The target is a bacterial PepSY domain-containing protein, possibly a single domain of it: MPDRTTLCVGDRIRLLAVPACDLAQREREIAAGNVNPNATATVIERIIANDPIVTIERVDKFGAAWFEVEFAEADGIHYHSLTILDDESWERLDP

The starting binder is an antibody Fv, with HC and LC each numbered sequentially from its first residue: VH: QVQLQESGPGLVAPSQSLSITCTVSGFSLSEARMNWVRQPPGKGLEWLGMIFRKGDPIYNSALKSRLSISKDNSKSQVFLKMNSLHTDDTARYYCARLQSYALNYWGQGTTVTVSS VL: DIVLTQSPASLSASVGETVTITCRASGNLDDKVAWYQQKQGKSPQLLVYYADELGDGVPSRFSGSGSGTQYSLKINSLQPDDFGSYYCQHSGSTKITFGGGTKLEIK

Backbone model:
Amino acid sequence: MPDRTTLCVGDRIRLLAVPACDLAQREREIAAGNVNPNATATVIERIIANDPIVTIERVDKFGAAWFEVEFAEADGIHYHSLTILDDESWERLDP
Amino acid sequence: QVQLQESGPGLVAPSQSLSITCTVSGFSLSEARMNWVRQPPGKGLEWLGMIFRKGDPIYNSALKSRLSISKDNSKSQVFLKMNSLHTDDTARYYCARLQSYALNYWGQGTTVTVSS
Amino acid sequence: DIVLTQSPASLSASVGETVTITCRASGNLDDKVAWYQQKQGKSPQLLVYYADELGDGVPSRFSGSGSGTQYSLKINSLQPDDFGSYYCQHSGSTKITFGGGTKLEIK
């Protein structure tokens, strides 16, 4: 089990999959009306498809590590910020 | 130590242009998303725009025709230009860094007064 | 475009009291909500981000909560240093929106 508490700003990781909780949230949104699916799962899928390697940019006082991405959409550049979970969705890259 | 500092003209005449510089230190500007926010006297905060890491800007749609945001990563500077000034543009102008969907570092702001 | 409606616009409270400020949105914010404190003559300072995460150095008497279209900032045990204005903010992928602000005066 990867441990996010060892991550520091500047560390690089590879995203492997959408976290199970974000997939479950997408399923709940679909069941509730399927109008606005969970955007987090879609963002992570796009990151993995484009460039799954991200850099840790902030570690907050509770130990959560955050990374940020920009990628092109039809209507311009979009910004997203996401946190790392203690799960199998990522792996640390060597320095 | 993260620091942001705005420098602007102080007093500007209507119909002229405003130029403000935000100088940053303690982080690499090339890795940051920088924002401009203004606050008229006694009023709330108004977002003006953001410049992405790669240098593409986006703007508040109500002001887009008059705004230009740019940066020079090597000088650690972000620039705001606003054309065709009105007295309603009198405000304190801030630069701020966006991380984790929040503006977690702010400059002290610089006051710009638009008056004839 | 998302519209943020902040309430109350102003309030007065005594030291030691607990207050709650509310931010309502015209659409789902997906917890991408921040709260700022601005003391007279100073820059805004981050209190809460991502709906309920405390910013660095922020005392635990501040807390954020909410989901969907309604979010709140709670201040327990008000201190004299807590007076000022408070703003909610939403960050989308391409724009930032602020609430109208709440002025907190301490008796």

Everything reported here is computed, not measured: the structures are models, and each verdict of better or worse rests on how confidently a prediction model scored the interface, with no assay behind it.

The first mutant combined HC p.Glu31Lys in CDR-H1 with LC p.Ile96Leu in CDR-L3. Predicted affinity for the target after HC p.Glu31Lys/LC p.Ile96Leu was essentially unchanged, so the starting binder remained the working design. HC Glu31 had only grazed the target's Glu57, and HC Lys31 formed no lasting contact. LC residue 96 touched nothing steadily in either form. A hydrogen bond from LC Ser93 to the target's His78 disappeared. The near-neutral result probably reflects how little either original side chain contributed.

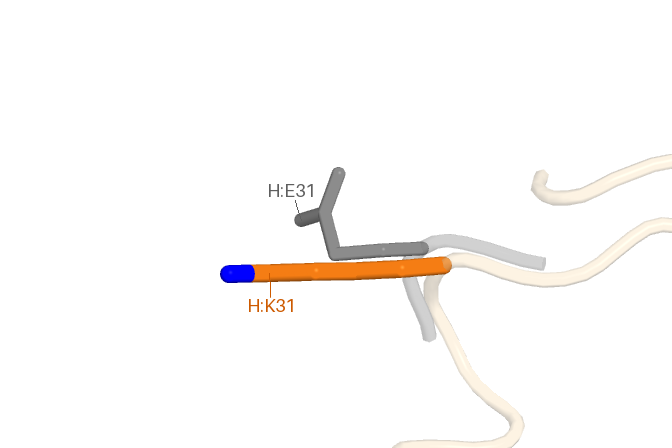
Close-up of HC p.Glu31Lys, old side chain gray and new one orange; target residues are blue in these close-ups, but none lies near enough here to be drawn. These views use one predicted model apiece and draw its polar contacts as dashes; the text counts only contacts that most of the models share.

The second mutant carried HC p.Phe52Asn in CDR-H2 and LC p.Leu54Trp in CDR-L2. Binder with HC p.Phe52Asn/LC p.Leu54Trp was a weaker predicted hit than the working design, which was kept. HC Phe52 had packed against the target's Glu70, Ile77 and Tyr79, while LC Leu54 had rested on its Lys61. The model could not place either replacement reliably. Asparagine is smaller and more polar than phenylalanine, which may have cost packing, but the two substitutions cannot be separated.

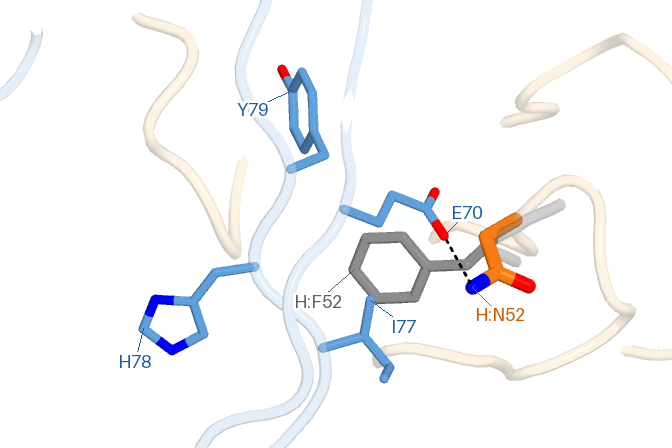
Close-up of HC p.Phe52Asn with the target's Glu70, Ile77, His78 and Tyr79.

HC p.Lys54Tyr in CDR-H2 was next paired with LC p.Ser91Thr in CDR-L3. The predicted outcome of HC p.Lys54Tyr/LC p.Ser91Thr for engagement of the target was no real change, and the working design stayed in place. HC residue 54 made only slight contact with the target's Glu70 before and after. LC Thr91 packed on Tyr79 of the target, which LC Ser91 had merely brushed. HC Arg53 gained a salt bridge with Glu70 but lost its packing there, and LC Leu54 let go of Lys61. These small gains and losses may have offset one another.

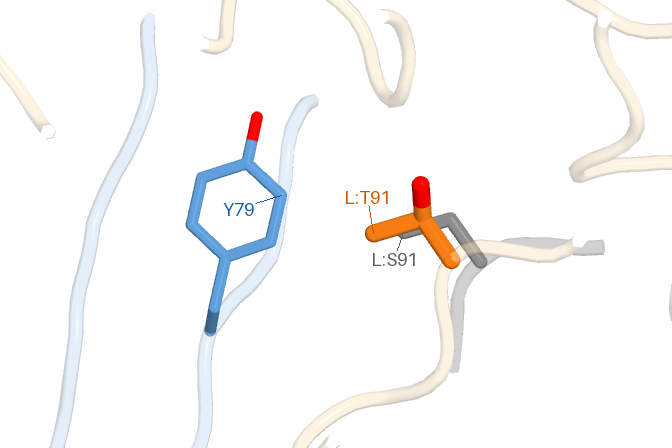
Close-up of LC p.Ser91Thr with the target's Tyr79.

Another mutant joined HC p.Arg33Gln in CDR-H1 to LC p.Thr94Asp in CDR-L3. The verdict on HC p.Arg33Gln/LC p.Thr94Asp was greatly reduced predicted binding, and the pair was discarded. HC Arg33 had packed on the target's Glu68, Glu70 and Tyr79 and formed salt bridges with both glutamates. LC Thr94 had packed on His78. Neither new side chain received a trustworthy position. Glutamine's shorter side chain offers less surface for packing, a possible factor, although the aspartate may have been equally responsible.

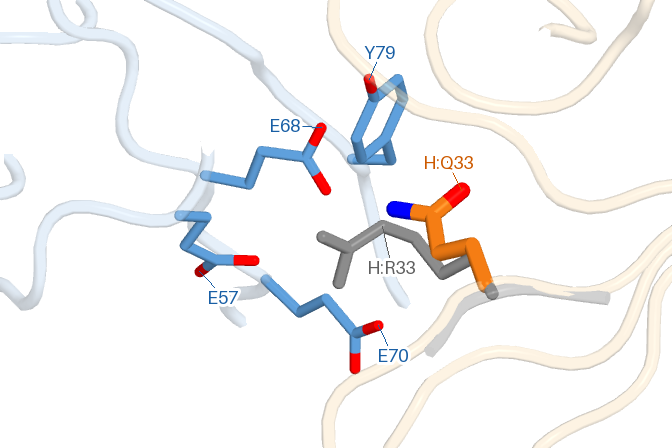
Close-up of HC p.Arg33Gln, the mutant laid onto the earlier design's pose, with the target's Glu57, Glu68, Glu70 and Tyr79.

HC p.Arg53Lys in CDR-H2 was tested together with LC p.Tyr49Trp, a framework substitution. Predicted affinity for the target after HC p.Arg53Lys/LC p.Tyr49Trp was improved, and this mutant became the working design. HC Arg53 had bridged the target's Glu57 and Glu68. HC Lys53 kept the bridge to Glu57, the packing on Glu70 and the hydrogen bond from its own backbone to Glu70. LC Trp49 still packed on Arg58, as LC Tyr49 had. Both substitutions preserved the character of the side chain, positive in one case and aromatic in the other, which may explain why the contacts survived. It does not explain the gain, nor can the gain be assigned to either one.

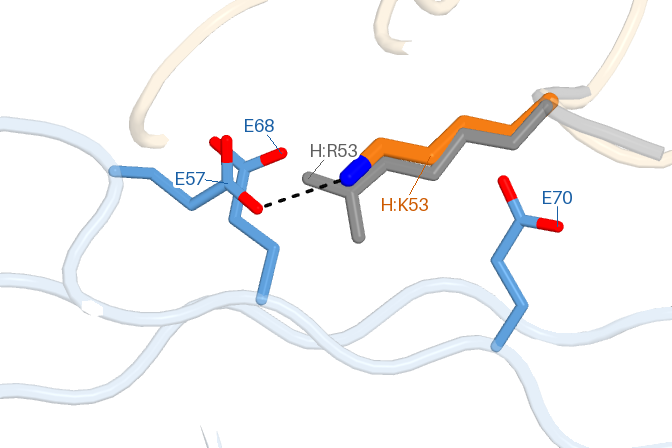
Close-up of HC p.Arg53Lys with the target's Glu57, Glu68 and Glu70.

From this new working design, HC p.Ser100Tyr in CDR-H3 was combined with LC p.Gly55Gln in CDR-L2. Binder with HC p.Ser100Tyr/LC p.Gly55Gln was a weaker predicted hit than the working design, which was retained. HC Tyr100 packed more broadly, over the target's Arg58, Trp66 and Glu68, but lost the backbone hydrogen bond that HC Ser100 had made to Tyr79. LC Gln55 exchanged a backbone hydrogen bond to Lys61 for one to Arg58. HC Gln99 also lost its contacts with Glu57 and Arg58. Tyrosine's bulk may have disturbed this part of the loop, though the LC substitution could have contributed.

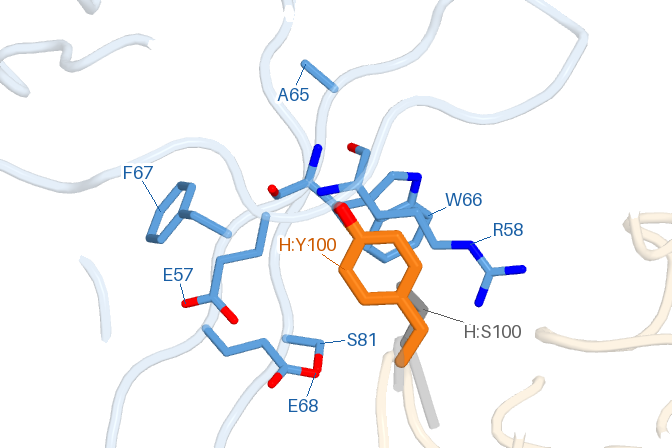
Close-up of HC p.Ser100Tyr with target residues including Arg58, Trp66, Glu68 and Ser81.

HC p.Tyr101Phe, in CDR-H3, was made alone. The predicted outcome of HC p.Tyr101Phe for engagement of the target was a large loss, and the working design did not change. HC Tyr101 had packed on the target's Trp66, Tyr79, His80 and Ser81, with a hydrogen bond from its own backbone to Tyr79 and another from its side chain to the backbone of Ser81. HC Phe101 could not be placed with confidence. Since phenylalanine differs only by lacking the hydroxyl, the lost side-chain hydrogen bond is the likeliest reason.

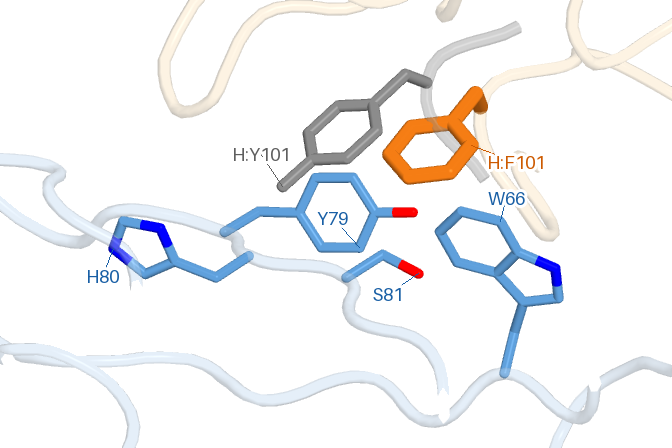
Close-up of HC p.Tyr101Phe with the target's Trp66, Tyr79, His80 and Ser81.

Tryptophan was then introduced in both chains, as HC p.Phe52Trp in CDR-H2 and LC p.Ser93Trp in CDR-L3. The verdict on HC p.Phe52Trp/LC p.Ser93Trp was greatly reduced predicted binding, and neither substitution was kept. HC Phe52 had packed on the target's Glu70, Ile77 and Tyr79. LC Ser93 had packed on His78 and hydrogen-bonded to the backbone of Tyr79. Both tryptophans were left without a dependable position. Tryptophan is larger than either original residue, so crowding is plausible at one site or both.

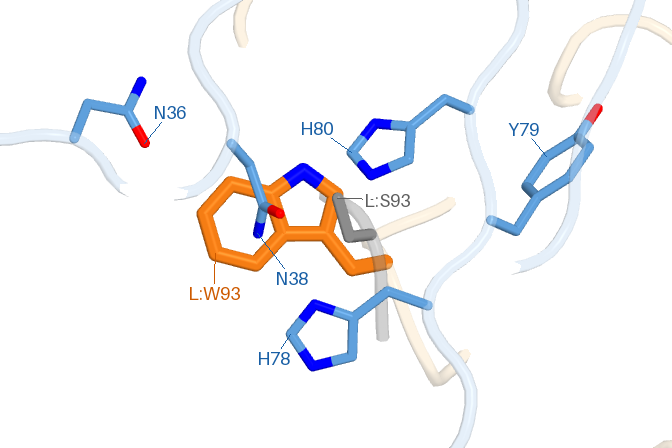
Close-up of LC p.Ser93Trp with target residues including His78, Tyr79 and His80.

Two CDR-L3 substitutions followed, LC p.Ser91Arg and LC p.Thr94Ile. Predicted affinity for the target after LC p.Ser91Arg/p.Thr94Ile was reduced, and the working design was kept. LC Arg91 did gain a salt bridge with the target's Glu68 and packed on Tyr79, while LC Ile94 moved from His78 to Ile77. The whole binder shifted, however, and HC Arg33 and HC Phe52 both lost their packing on Tyr79. The new charge pairing apparently did not repay that loss.

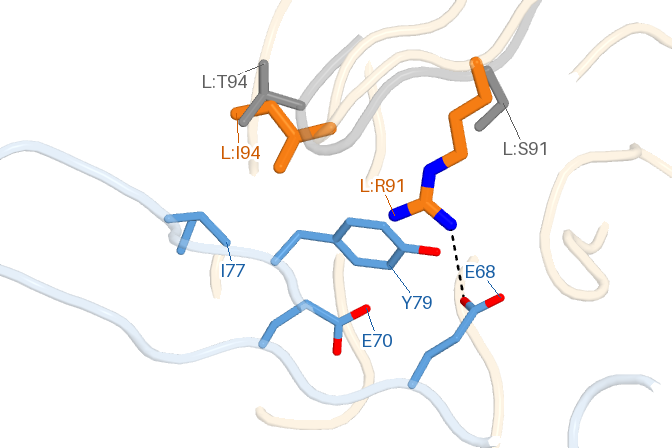
Close-up of LC p.Ser91Arg/p.Thr94Ile, the old binder laid onto the new pose, with the target's Glu68, Glu70, Ile77 and Tyr79.

HC p.Leu98Ile in CDR-H3 was next combined with LC p.Thr94Gly in CDR-L3. Binder with HC p.Leu98Ile/LC p.Thr94Gly was a weaker predicted hit than the working design, which again stood. HC Leu98 had packed on the target's Tyr79, but HC Ile98 only skimmed it. LC Gly94 gave up the packing of LC Thr94 on His78. HC Ser100 lost its backbone hydrogen bond to Tyr79, although HC Met50 gained packing there. Glycine has no side chain with which to cover His78, which may account for part of the decline.

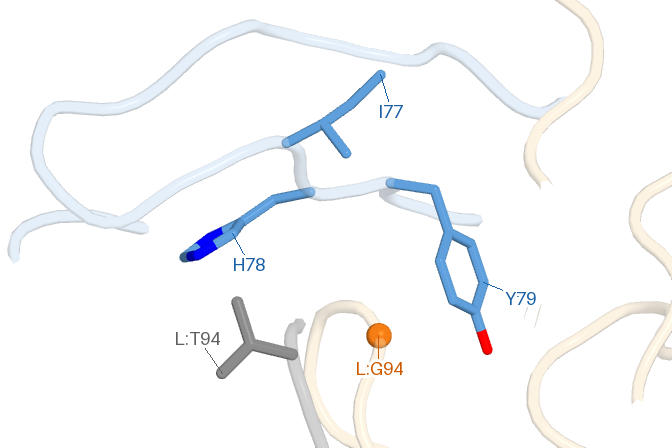
Close-up of LC p.Thr94Gly with the target's Ile77, His78 and Tyr79.

HC p.Phe52Leu in CDR-H2 was paired with LC p.Ser93Arg in CDR-L3. The predicted outcome of HC p.Phe52Leu/LC p.Ser93Arg for engagement of the target was a large loss, and the pair was dropped. The contacts at risk were HC Phe52's packing on the target's Glu70, Ile77 and Tyr79, and LC Ser93's packing on His78 and hydrogen bonds to Tyr79. Neither replacement was modelled in a reliable place. Leucine is hydrophobic but lacks an aromatic ring, and arginine is much larger than serine; either difference might have mattered.

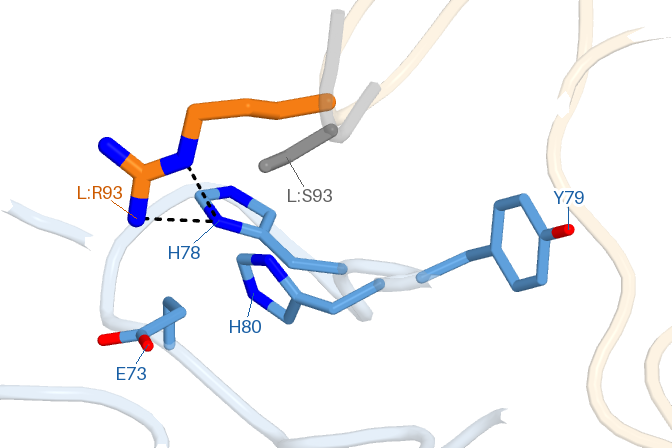
Close-up of LC p.Ser93Arg with the target's Glu73, His78, Tyr79 and His80.

HC p.Arg33Phe, in CDR-H1, was tested on its own. The verdict on HC p.Arg33Phe was improved predicted binding, and it was carried into the working design. HC Phe33 gave up arginine's salt bridges with the target's Glu68 and Glu70 but still packed on both, and on Tyr79. HC Phe52 gained packing on His78 and HC Lys54 on Glu70, while HC Lys53 lost its salt bridge with Glu57. An aromatic side chain suits packing beside Tyr79, which may have outweighed the lost charge pairing; the contacts alone do not settle the matter.

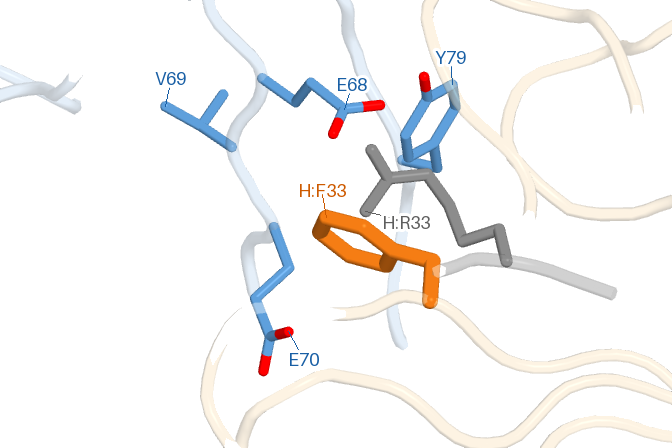
Close-up of HC p.Arg33Phe with the target's Glu68, Val69, Glu70 and Tyr79.

Two CDR-H2 positions then changed together, as HC p.Phe52Tyr and HC p.Lys54Asp. Predicted affinity for the target after HC p.Phe52Tyr/p.Lys54Asp was greatly reduced, and the working design was left as it was. HC Phe52 had packed on the target's Glu70, Ile77, His78 and Tyr79. HC Lys54 had packed on Glu70 and hydrogen-bonded to it through its backbone. The model settled on no firm position for either new residue. Aspartate would bring a negative charge towards Glu70, so repulsion is a reasonable suspicion, but the tyrosine cannot be cleared.

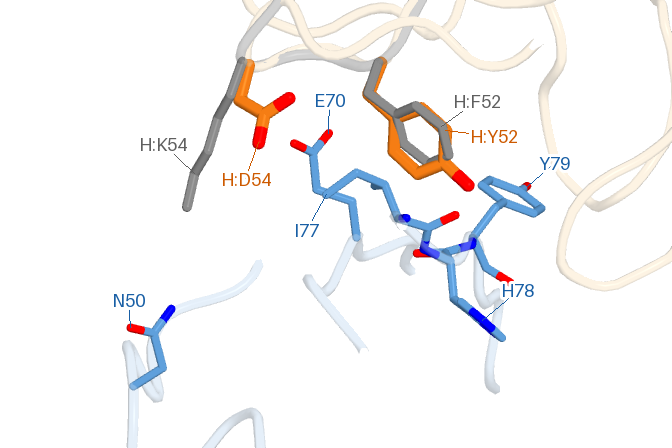
Close-up of HC p.Phe52Tyr/p.Lys54Asp, the mutant laid onto the earlier design's pose, with target residues including Glu70, Ile77, His78 and Tyr79.

HC p.Ile58Leu in CDR-H2 was joined with HC p.Tyr101Arg in CDR-H3. Binder with HC p.Ile58Leu/p.Tyr101Arg was a far weaker predicted hit than the working design, which was kept. HC Ile58 had made only marginal contact with the target's Ile77, and HC Leu58 made none that lasted. HC Arg101 preserved the backbone hydrogen bond to Tyr79 and packed on Tyr79 and Ser81, but lost His80 and the side-chain hydrogen bond to the backbone of Ser81. Arginine lacks tyrosine's aromatic ring and hydroxyl, a likely handicap here.

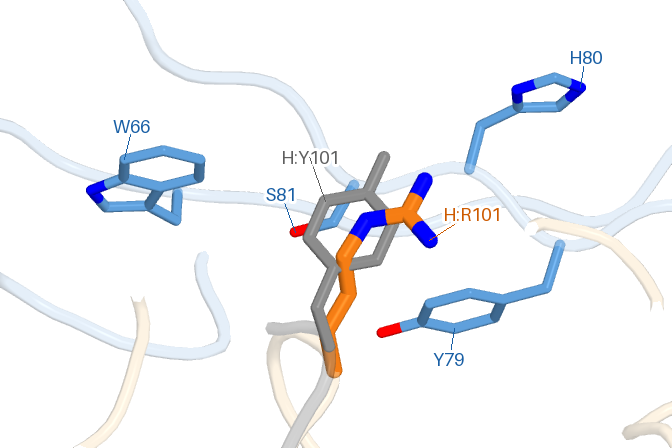
Close-up of HC p.Tyr101Arg with the target's Trp66, Tyr79, His80 and Ser81.

HC p.Tyr101Ile in CDR-H3 was made with LC p.Ser93Asn in CDR-L3. The predicted outcome of HC p.Tyr101Ile/LC p.Ser93Asn for engagement of the target was a large loss, and neither substitution was adopted. HC Tyr101 had packed on the target's Tyr79, His80 and Ser81 and hydrogen-bonded to the last through its side chain. LC Ser93 had packed on and hydrogen-bonded to His78. Both replacements lacked a credible placement. Isoleucine cannot make a side-chain hydrogen bond, which may explain much of the loss, though the asparagine's share is unknown.

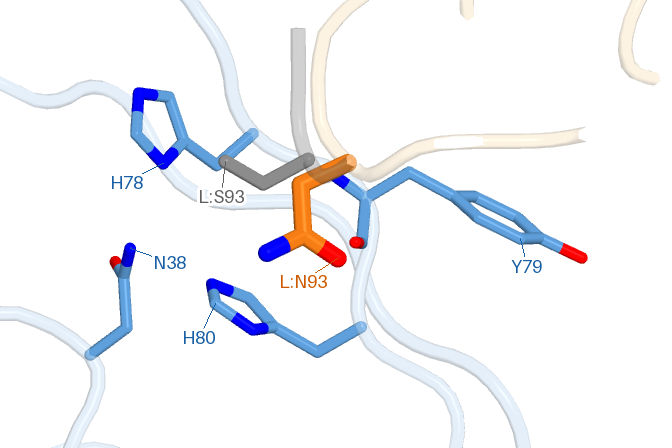
Close-up of LC p.Ser93Asn with the target's Asn38, His78, Tyr79 and His80.

HC p.Phe52Ile in CDR-H2 was combined with HC p.Ser100Asp in CDR-H3. The verdict on HC p.Phe52Ile/p.Ser100Asp was greatly reduced predicted binding, and the working design continued unaltered. HC Phe52 had packed on the target's Glu70, Ile77, His78 and Tyr79, and the backbone of HC Ser100 had hydrogen-bonded to Glu68 and Tyr79. No confident arrangement emerged for either new side chain. Aspartate would place a negative charge near Glu68, a plausible source of repulsion, but the isoleucine may also have done harm.

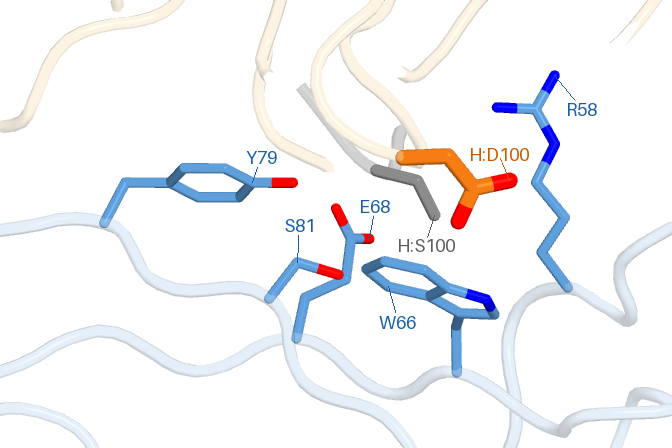
Close-up of HC p.Ser100Asp, the mutant laid onto the earlier design's pose, with target residues including Arg58, Trp66, Glu68 and Tyr79.

HC p.Gln99Leu in CDR-H3 was paired with LC p.Trp49Tyr, which returned that framework position to its starting residue. Predicted affinity for the target after HC p.Gln99Leu/LC p.Trp49Tyr was improved, and the mutant became the working design. HC Gln99 had offered a backbone hydrogen bond to the target's Arg58; HC Leu99 packed on Glu68 instead. LC Tyr49 kept the packing on Arg58 and Trp66 but not on Asp60. HC Ser100 regained contact with Arg58 and Trp66, and HC Lys53 gained a side-chain hydrogen bond to the backbone of Glu68. Several LC contacts with Asp60 and Lys61 were lost, so the contacts do not clearly explain the gain or divide it between the two substitutions.

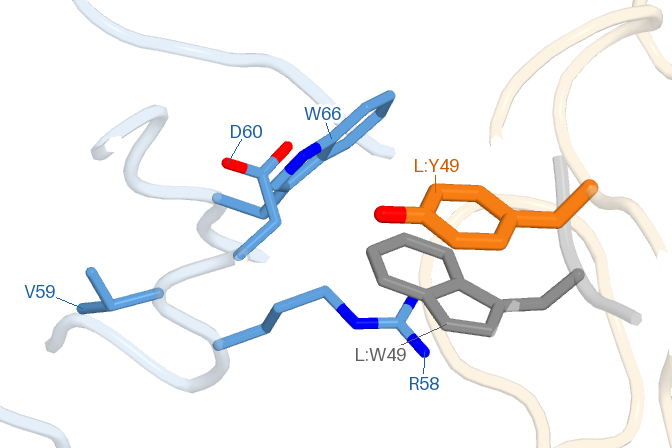
Close-up of LC p.Trp49Tyr with the target's Arg58, Val59, Asp60 and Trp66.

The best design overall was this last mutant, which differed from the start by HC p.Arg33Phe, HC p.Arg53Lys and HC p.Gln99Leu. It was predicted to be far better than the starting binder, with moderate confidence in its modelled interface: VH: QVQLQESGPGLVAPSQSLSITCTVSGFSLSEAFMNWVRQPPGKGLEWLGMIFKKGDPIYNSALKSRLSISKDNSKSQVFLKMNSLHTDDTARYYCARLLSYALNYWGQGTTVTVSS VL: DIVLTQSPASLSASVGETVTITCRASGNLDDKVAWYQQKQGKSPQLLVYYADELGDGVPSRFSGSGSGTQYSLKINSLQPDDFGSYYCQHSGSTKITFGGGTKLEIK

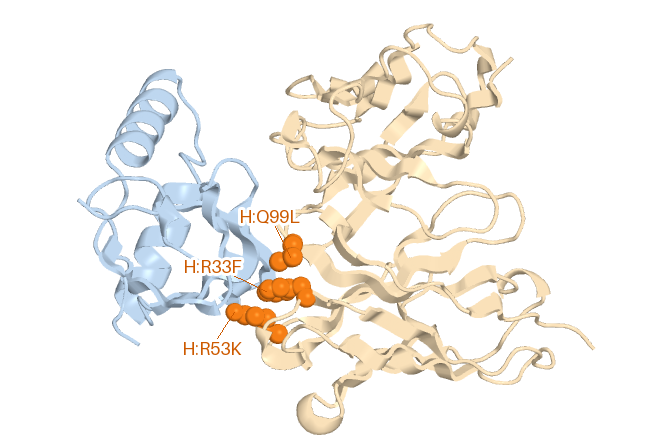
The whole final complex, target pale blue and binder pale orange, with the side chains that differ from the start shown as orange spheres.

For this target, the predictions favor an HC-centred interface over the strand residues Glu68, Glu70, Ile77 and Tyr79. The clearest demand is for tyrosine at HC 101: removing its hydroxyl alone was heavily penalized, and arginine and isoleucine also failed, each alongside a second substitution. At HC 33 an aromatic side chain was favored over arginine in a direct test, even beside two glutamates. Phenylalanine at HC 52 also appears valuable, since asparagine, tryptophan, leucine, tyrosine and isoleucine all accompanied losses, though never alone.

Other lessons are more tentative. Small serines seem to suit HC 100 and LC 93, and threonine LC 94, because every replacement tried there came with a loss, always in a pair. Leucine at HC 98 is likewise better left alone. Lysine at HC 53 and leucine at HC 99 arrived in improved pairs, so their own contributions are unproven. LC 49 accepted either tyrosine or tryptophan, while HC 31 and LC 96 looked permissive. The predictions advise against bulky replacements for the small LC 93 and HC 100 side chains, and against new acidic groups near the target's Glu68 and Glu70. They also caution that a new salt bridge, such as the one from LC Arg91, may not compensate for packing lost on Tyr79.